Design review: a minibinder against a bacterial DUF4325 domain-containing protein

A helical methionine lies at the heart of the site on this target, a bacterial DUF4325 domain-containing protein. Around it are a glutamate, further methionines, several strand residues and a loop carrying a tyrosine. The binder is a 68-residue helical minibinder. All structures here are computed, and every outcome is likewise a prediction, with nothing measured.

Target sequence: MKFHVTIDVAADTGTRMDAEAGGPGPFIGHIVQRFRPAAFYVALDRRTMFLVIDFQGENEMGEFMAYISSRFDTYPVMTAVSDGAGFAAIAAHIRATVPGAP

Starting binder sequence: SEEEKKERMLAFVLAMNALQELKKRGKISDASFKKFRKYLLEAFLNGASAAFFTRLIRYFRRILRRRQ

The predicted pose of the binder on its target:
Amino acid sequence: MKFHVTIDVAADTGTRMDAEAGGPGPFIGHIVQRFRPAAFYVALDRRTMFLVIDFQGENEMGEFMAYISSRFDTYPVMTAVSDGAGFAAIAAHIRATVPGAP
Amino acid sequence: SEEEKKERMLAFVLAMNALQELKKRGKISDASFKKFRKYLLEAFLNGASAAFFTRLIRYFRRILRRRQ
Repeated sequence: MKFHVTIDVAADTGTRMDAEAGGPGPFIGHIVQRFRPAAFYVALDRRTMFLVIDFQGENEMGEFMAYISSRFDTYPVMTAVSDGAGFAAIAAHIRATVPGAP
Repeated sequence: SEEEKKERMLAFVLAMNALQELKKRGKISDASFKKFRKYLLEAFLNGASAAFFTRLIRYFRRILRRRQ
């Protein structure tokens, strides 16, 4: 299941990361290697990252959430996404999961 | 099953999004938001069901509907 992910990094945390050996490079490398995002953008005018991650299961999502929480003391904002071709199947799944009946 | 895992993941994310909307609209304090955020994440990591998160979504959305 694919999620669009936004991570806002506090200014003091980002400044500490910039001062580390290799700056943000080791962090970016770990995310790319471990989570293999389909898209990964870093904002040029603020400390925000935008990713698309296809989590293969609950363990991978949990690992990602724990990693981001420990690294930045923040919680990613996530939204389930699809391309247009898969939308009908995902819309049916969302309807089954969203509360509407007891 | 794979469908159950997908349902659990989606329900968790929807519950977190509803919680974030409560904070955004000023329906809960920052302290309450942080407590609920930690509670939801711990519940997910400890295997809480899609039904558990679905009940929380319903609860959060009732609060969102209240006029201040």

That methionine is target M61, which meets M9, F12 and V13 from the binder's first helix and F44 from its second. Each design mutates the best design so far, initially the starting sequence, and is compared with it.

Design 1 changes K to M at position 6, M to L at 9 and A to L at 11. The predicted strength of binding shrinks. Binder K6 originally rests on target M1, M9 lies across target G57, E58 and M61, and A11 has no regular partner. The variant cannot be placed reliably. Branched leucine may fit less well than flexible methionine, but the mutations are not separated.

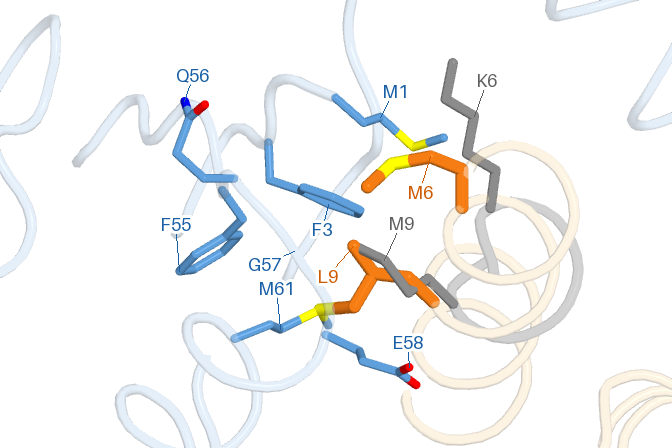
M to L at 9 and K to M at 6 near target M1, E58 and M61, with old side chains gray, new ones orange and target residues blue. In every panel, a dashed line is a polar contact in that particular model; the discussion ignores those that don't recur across predictions.

Design 2 changes K to R at position 6 and Q to E at 20. Predicted binding is on par with the best design so far. Arginine, also long and positive, keeps lysine's contact with target M1. Glutamate gives up glutamine's faint touch on target Y75, P76 and V77, which seems to contribute little at this stage.

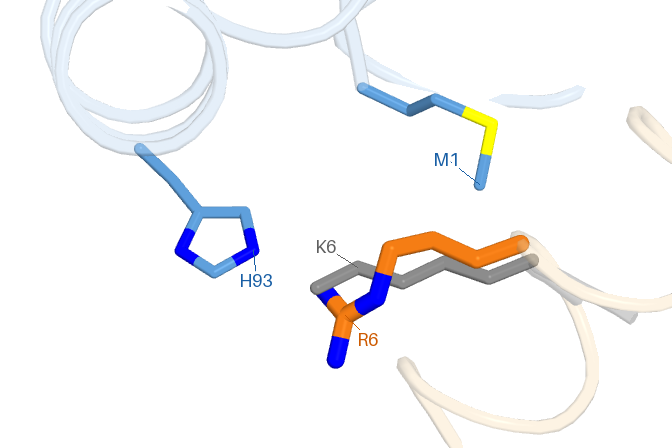
K to R at 6, with target M1 and H93.

Design 3 changes Q to D at position 20, T to V at 54 and R to F at 58. The modelled grip neither tightens nor loosens. The shorter aspartate grazes only target V77. Binder positions 54 and 58, on the third helix, make no lasting target contact before or after, so the added hydrophobic surface finds no partner.

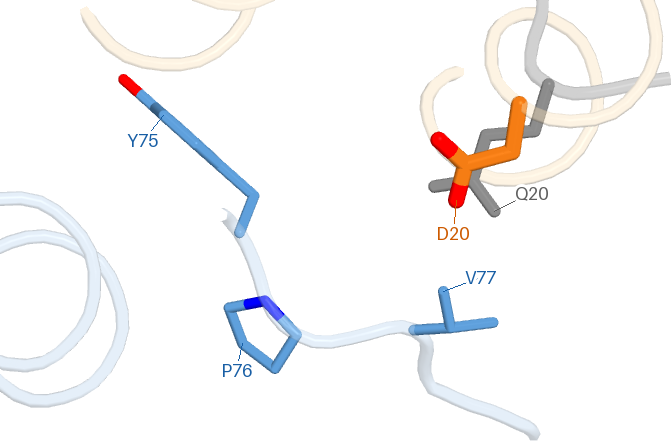
Q to D at 20, with target Y75, P76 and V77.

Design 4 changes L to W at position 10 and A to Q at 11. Predicted binding is essentially unaffected. Tryptophan keeps leucine's contact with target M1 and extends to target A80, while position 11 stays unengaged. There appears to be room for a large ring, but no reward for it.

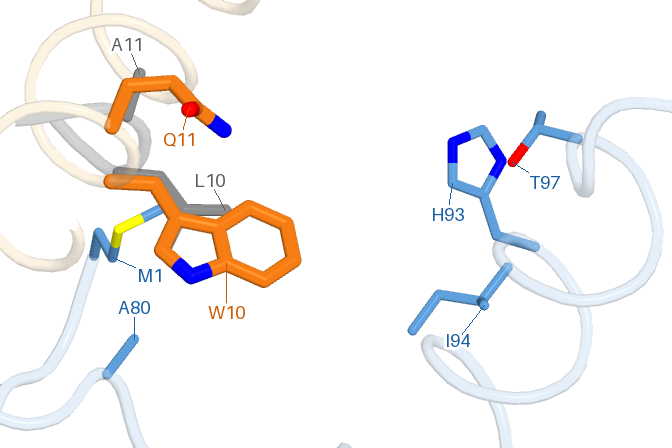
L to W at 10 and A to Q at 11, with target M1, A80 and H93.

Design 5 changes M to F at position 9 and L to T at 45. Binding is expected to weaken. The original M9 covers target G57, E58 and M61, and L45 lies against target G62. No dependable arrangement emerges for the variant. A rigid ring may crowd the site, or small, polar threonine may cover it poorly.

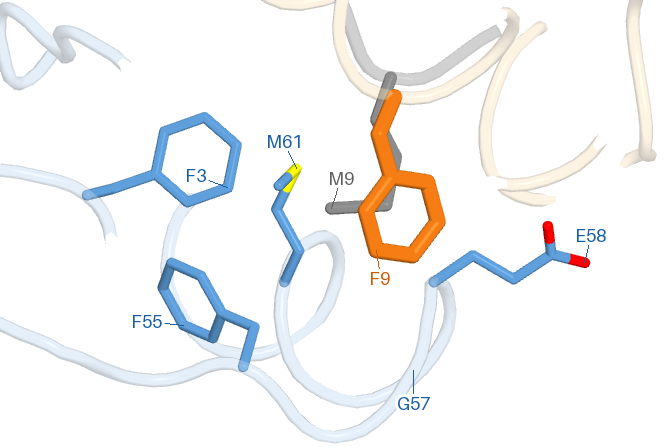
M to F at 9, with target F3, G57, E58 and M61.

Design 6 changes K to R at position 5 and L to K at 41. Computed binding matches the best design so far. Arginine stays against target E58, preserving a positive charge beside the acid. Leucine 41 only brushes target M65 and S69, and lysine only S69. Binder L45 also leaves target G62, without apparent cost.

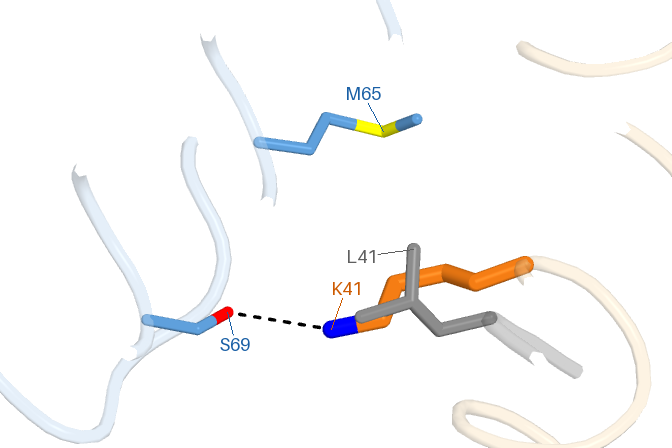
L to K at 41, with target M65 and S69.

Design 7 changes L to Q at position 14 and R to E at 58. The predicted hold stays about the same. Neither binder position engages the target in either form, which probably explains why even a charge reversal is tolerated. Binder M16 gains contact with target M65, to no evident benefit.

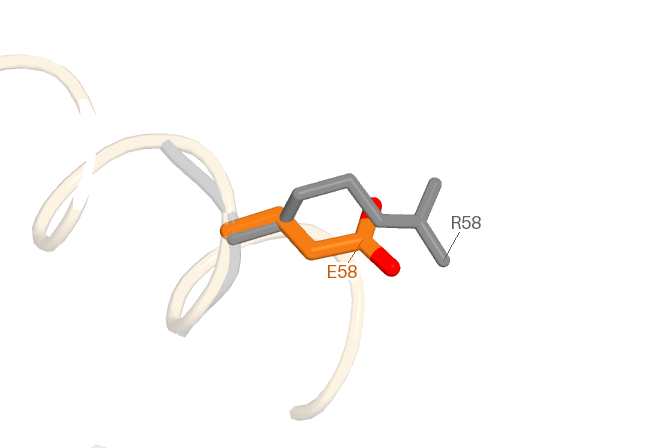
R to E at 58, with the old binder laid onto the new pose and no target residue near enough to draw.

Design 8 changes E to Q at position 3 and R to L at 61. Modelled binding is little changed. Both mutations remove a charge, on the binder's first and third helices respectively, but neither the old nor the new side chains settle against the target.

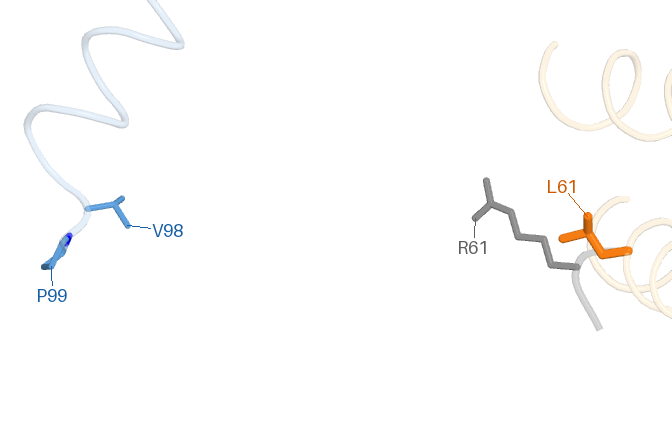
R to L at 61, with target V98 and P99.

Design 9 changes L to E at position 10 and R to K at 58. The computed strength of binding falls. L10 originally leans on target M1, binder R58 has no partner, and the variant's placement is uncertain. Since position 58 tolerates phenylalanine and glutamate, the likelier cause is the charge introduced at 10, beside a nonpolar target side chain.

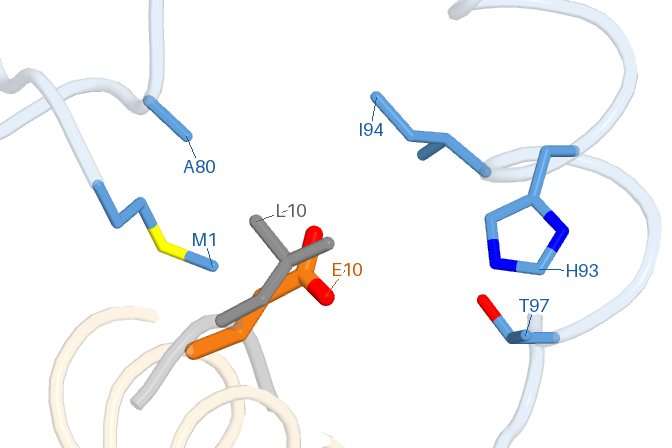
L to E at 10, with target M1, A80 and I94.

Design 10 changes N to L at position 17 and R to F at 58. Predicted binding is worse than that of the best design so far. Binder N17 hydrogen-bonds to the backbone of target M78, in a strand, which leucine's side chain cannot do. No trustworthy complex is obtained. Phenylalanine at 58 is tolerated in design 3, so losing the asparagine is the probable cause.

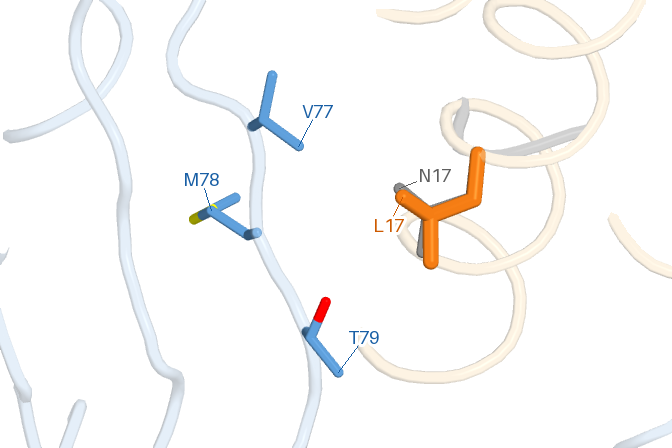
N to L at 17, with the variant laid onto the earlier design's pose beside target V77, M78 and T79.

Design 11 changes K to R at position 5 and L to I at 45. The expected grip holds level. Arginine again sits against target E58. Isoleucine drops leucine's contact with target G62, suggesting, as design 6 does, that this contact is dispensable.

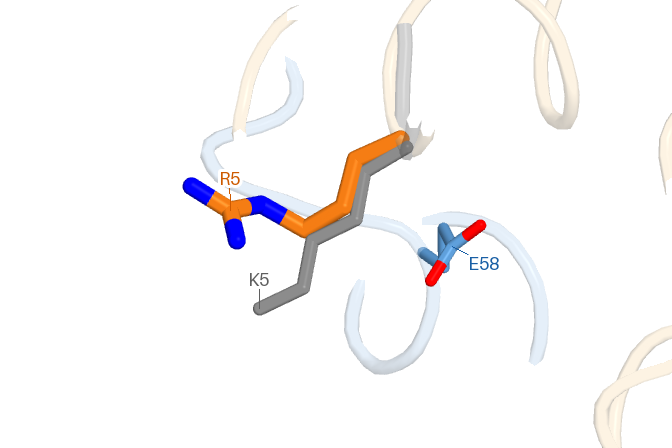
K to R at 5, with target E58.

Design 12 changes K to R at position 5, E to L at 7 and Q to N at 20. Binding is predicted to be much as before. Arginine retains target E58, previously unengaged position 7 reaches target T97, and asparagine skims only target V77. The new contact lies outside the main site and brings no visible gain.

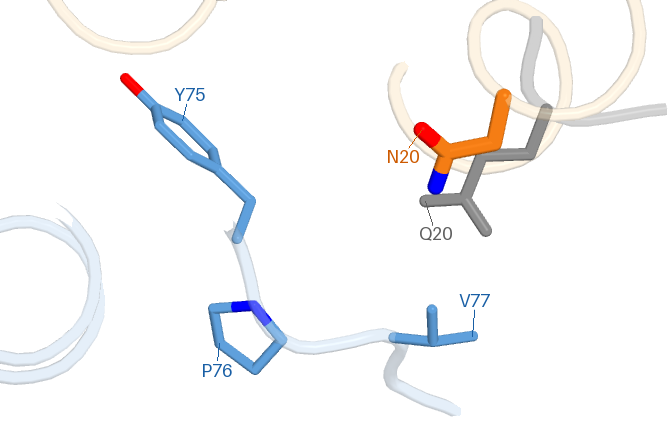
Q to N at 20, with target Y75, P76 and V77.

Design 13 changes L to K at position 14 and F to L at 44. The modelled strength of binding persists. Position 14 remains free, and leucine takes over the ring's contacts with target E58 and M61, so an aromatic seems unnecessary at 44. Binder Q20 and F33 settle against target Y75, and Q20 hydrogen-bonds to the backbone of target P76, without changing the outcome.

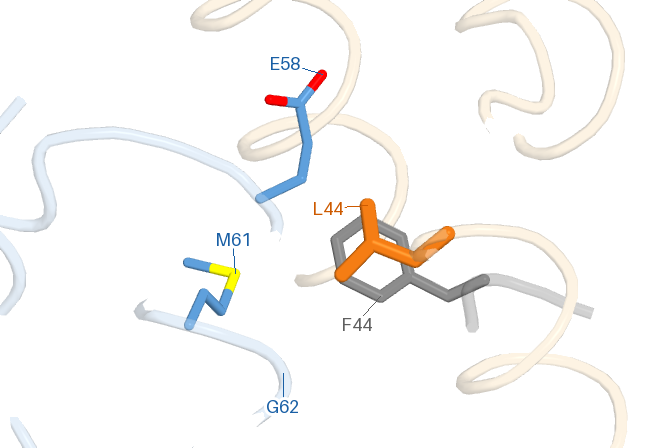
F to L at 44, with target E58, M61 and G62.

Design 14 changes E to Q at position 7 and L to M at 10. Expected binding is comparable to the best design so far. Glutamine finds target H93, and methionine adds target A80 to the existing M1 contact. Binder Q20 again engages target Y75 and the P76 backbone. Position 10 appears to accept varied hydrophobic shapes.

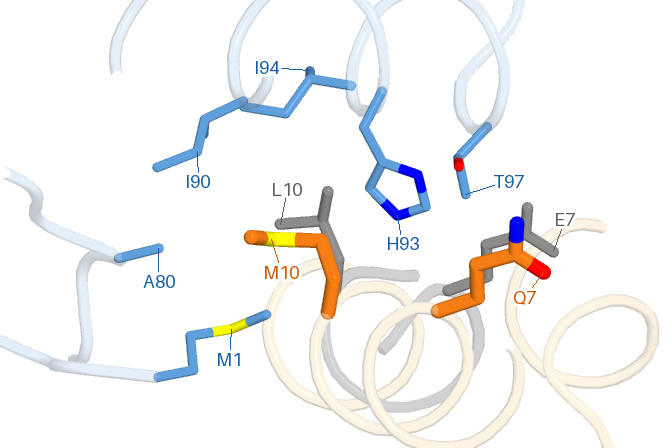
L to M at 10 and E to Q at 7, with target M1, A80 and H93.

Design 15 changes K to S at position 5 and R to V at 8. The predicted grip tightens greatly, and both mutations are carried forward. Originally both long, positive side chains lie against target E58, with R8 forming a salt bridge. Now serine hydrogen-bonds to E58, valine has no persistent contact, and binder M9 also reaches target F3. Shorter side chains may let the helix seat better, outweighing the lost salt bridge, though neither mutation is tested alone.

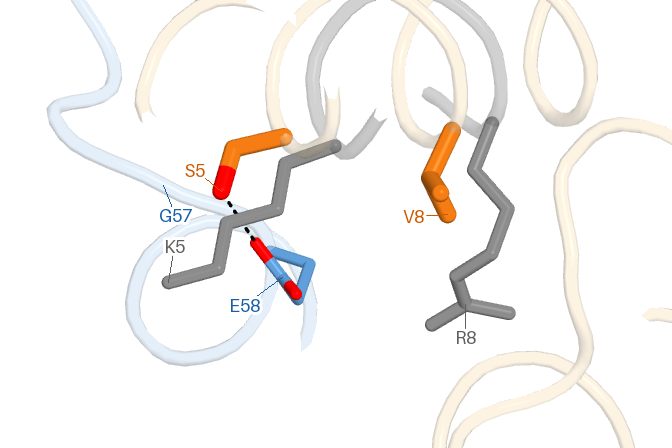
K to S at 5 and R to V at 8, with target G57 and E58.

Design 16 changes K to R at position 6, M to N at 16 and R to A at 37. Predicted binding improves on design 15, and all three mutations are kept. Position 6 retains target M1. Where M16 only grazes target Y75, asparagine hydrogen-bonds to the backbone of target P76. Alanine still meets Y75, and binder F33 gains that contact as L41 loses it. Binder Q20 bonds to the Y75 backbone, and K34 forms a salt bridge with target D73. The smaller residues at 16 and 37 plausibly let this loop nestle in, but the credit cannot be divided.

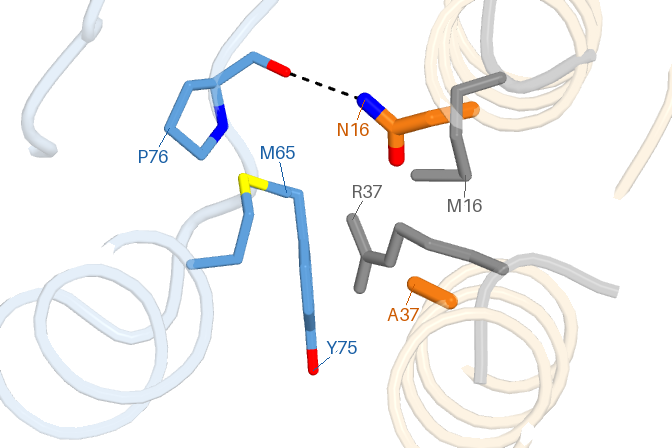
M to N at 16 and R to A at 37, with target M65, Y75 and P76.

Design 17 changes F to Y at position 12 and F to L at 44. Computed binding strengthens again, making this the best design so far. Tyrosine keeps target M61 and M65 and extends to M78, setting its ring among methionines, which suit aromatic partners. Leucine keeps target M61 and G62 but releases E58, and binder L41 gains G62. Leucine at 44 brings no gain in design 13, which points toward tyrosine, although the background and companion mutation differ.

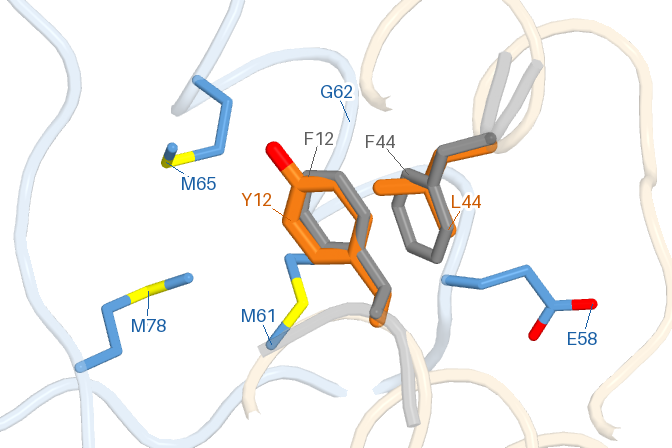
F to L at 44 and F to Y at 12, with target M61, G62, M65 and M78.

Design 18 changes S to G at position 5, Y to D at 12 and K to L at 34. Predicted binding falls far below design 17. Glycine loses the hydrogen bond to target E58, aspartate keeps only M61 of the target's methionine cluster, and leucine trades the D73 salt bridge for a glancing touch on target Y75. Binder N16, F33 and L41 also lose their links to target P76, Y75 and G62, respectively. A charge among methionines is probably costly, but every mutation here removes an interaction.

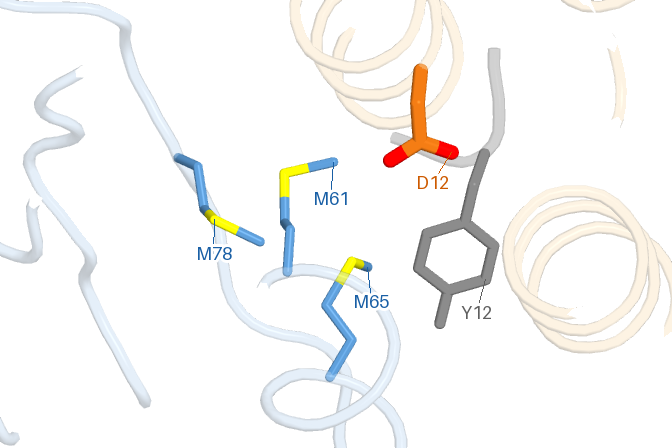
Y to D at 12, with target M61, M65 and M78.

Design 19 changes S to T at position 5, M to W at 9 and V to Y at 13. The modelled grip loosens sharply. In the best design so far, S5 bonds to target E58, while M9 and V13 both fit against target F3 and M61. The variant has no reliable placement. Two bulky rings may overfill this central patch, though threonine's part is unknown.

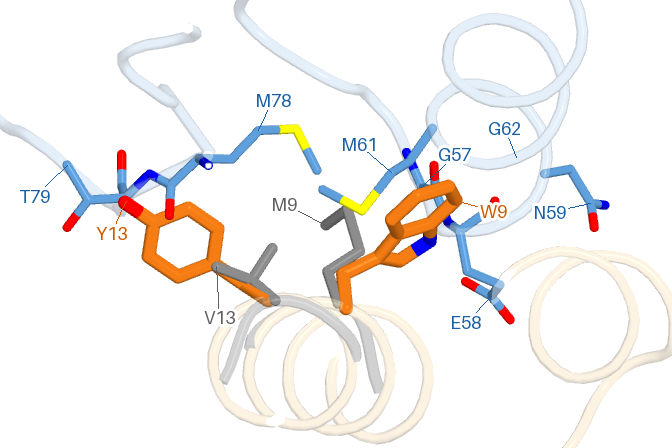
M to W at 9 and V to Y at 13, with the variant laid onto the earlier design's pose beside target E58, M61 and M78.

The overall best is design 17, which also carries the mutations of designs 15 and 16. It is predicted to bind far better than the starting design, with a confidently modelled interface.

Final binder sequence: SEEESREVMLAYVLANNALQELKKRGKISDASFKKFAKYLLEALLNGASAAFFTRLIRYFRRILRRRQ

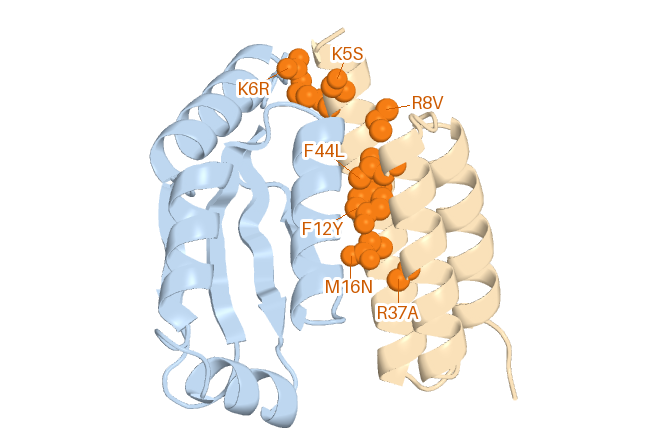
The whole final complex, with the target pale blue, the binder pale orange and side chains that differ from the start as orange spheres.

The predictions favor a hydrophobic center over target F3, M61, M65 and M78: flexible methionine at binder position 9, tyrosine at 12 and small valine at 13, supported by leucines at 41 and 44 and a nonpolar residue at 10. Beside target E58, they favor short serine and valine at 5 and 8 over the long, positive pair. Along target Y75 to M78, they favor amides that bond to backbone, namely N16, N17 and Q20. Binder F33 and small A37 accommodate Y75, while K34 pairs with target D73.

The predictions argue against acids at binder positions 10 and 12, leucine at 17, replacing M9 and enlarging V13, although each warning comes from combined mutations. The changes tried on the third helix, and the extra contacts with target A80, H93 and T97, show no predicted benefit.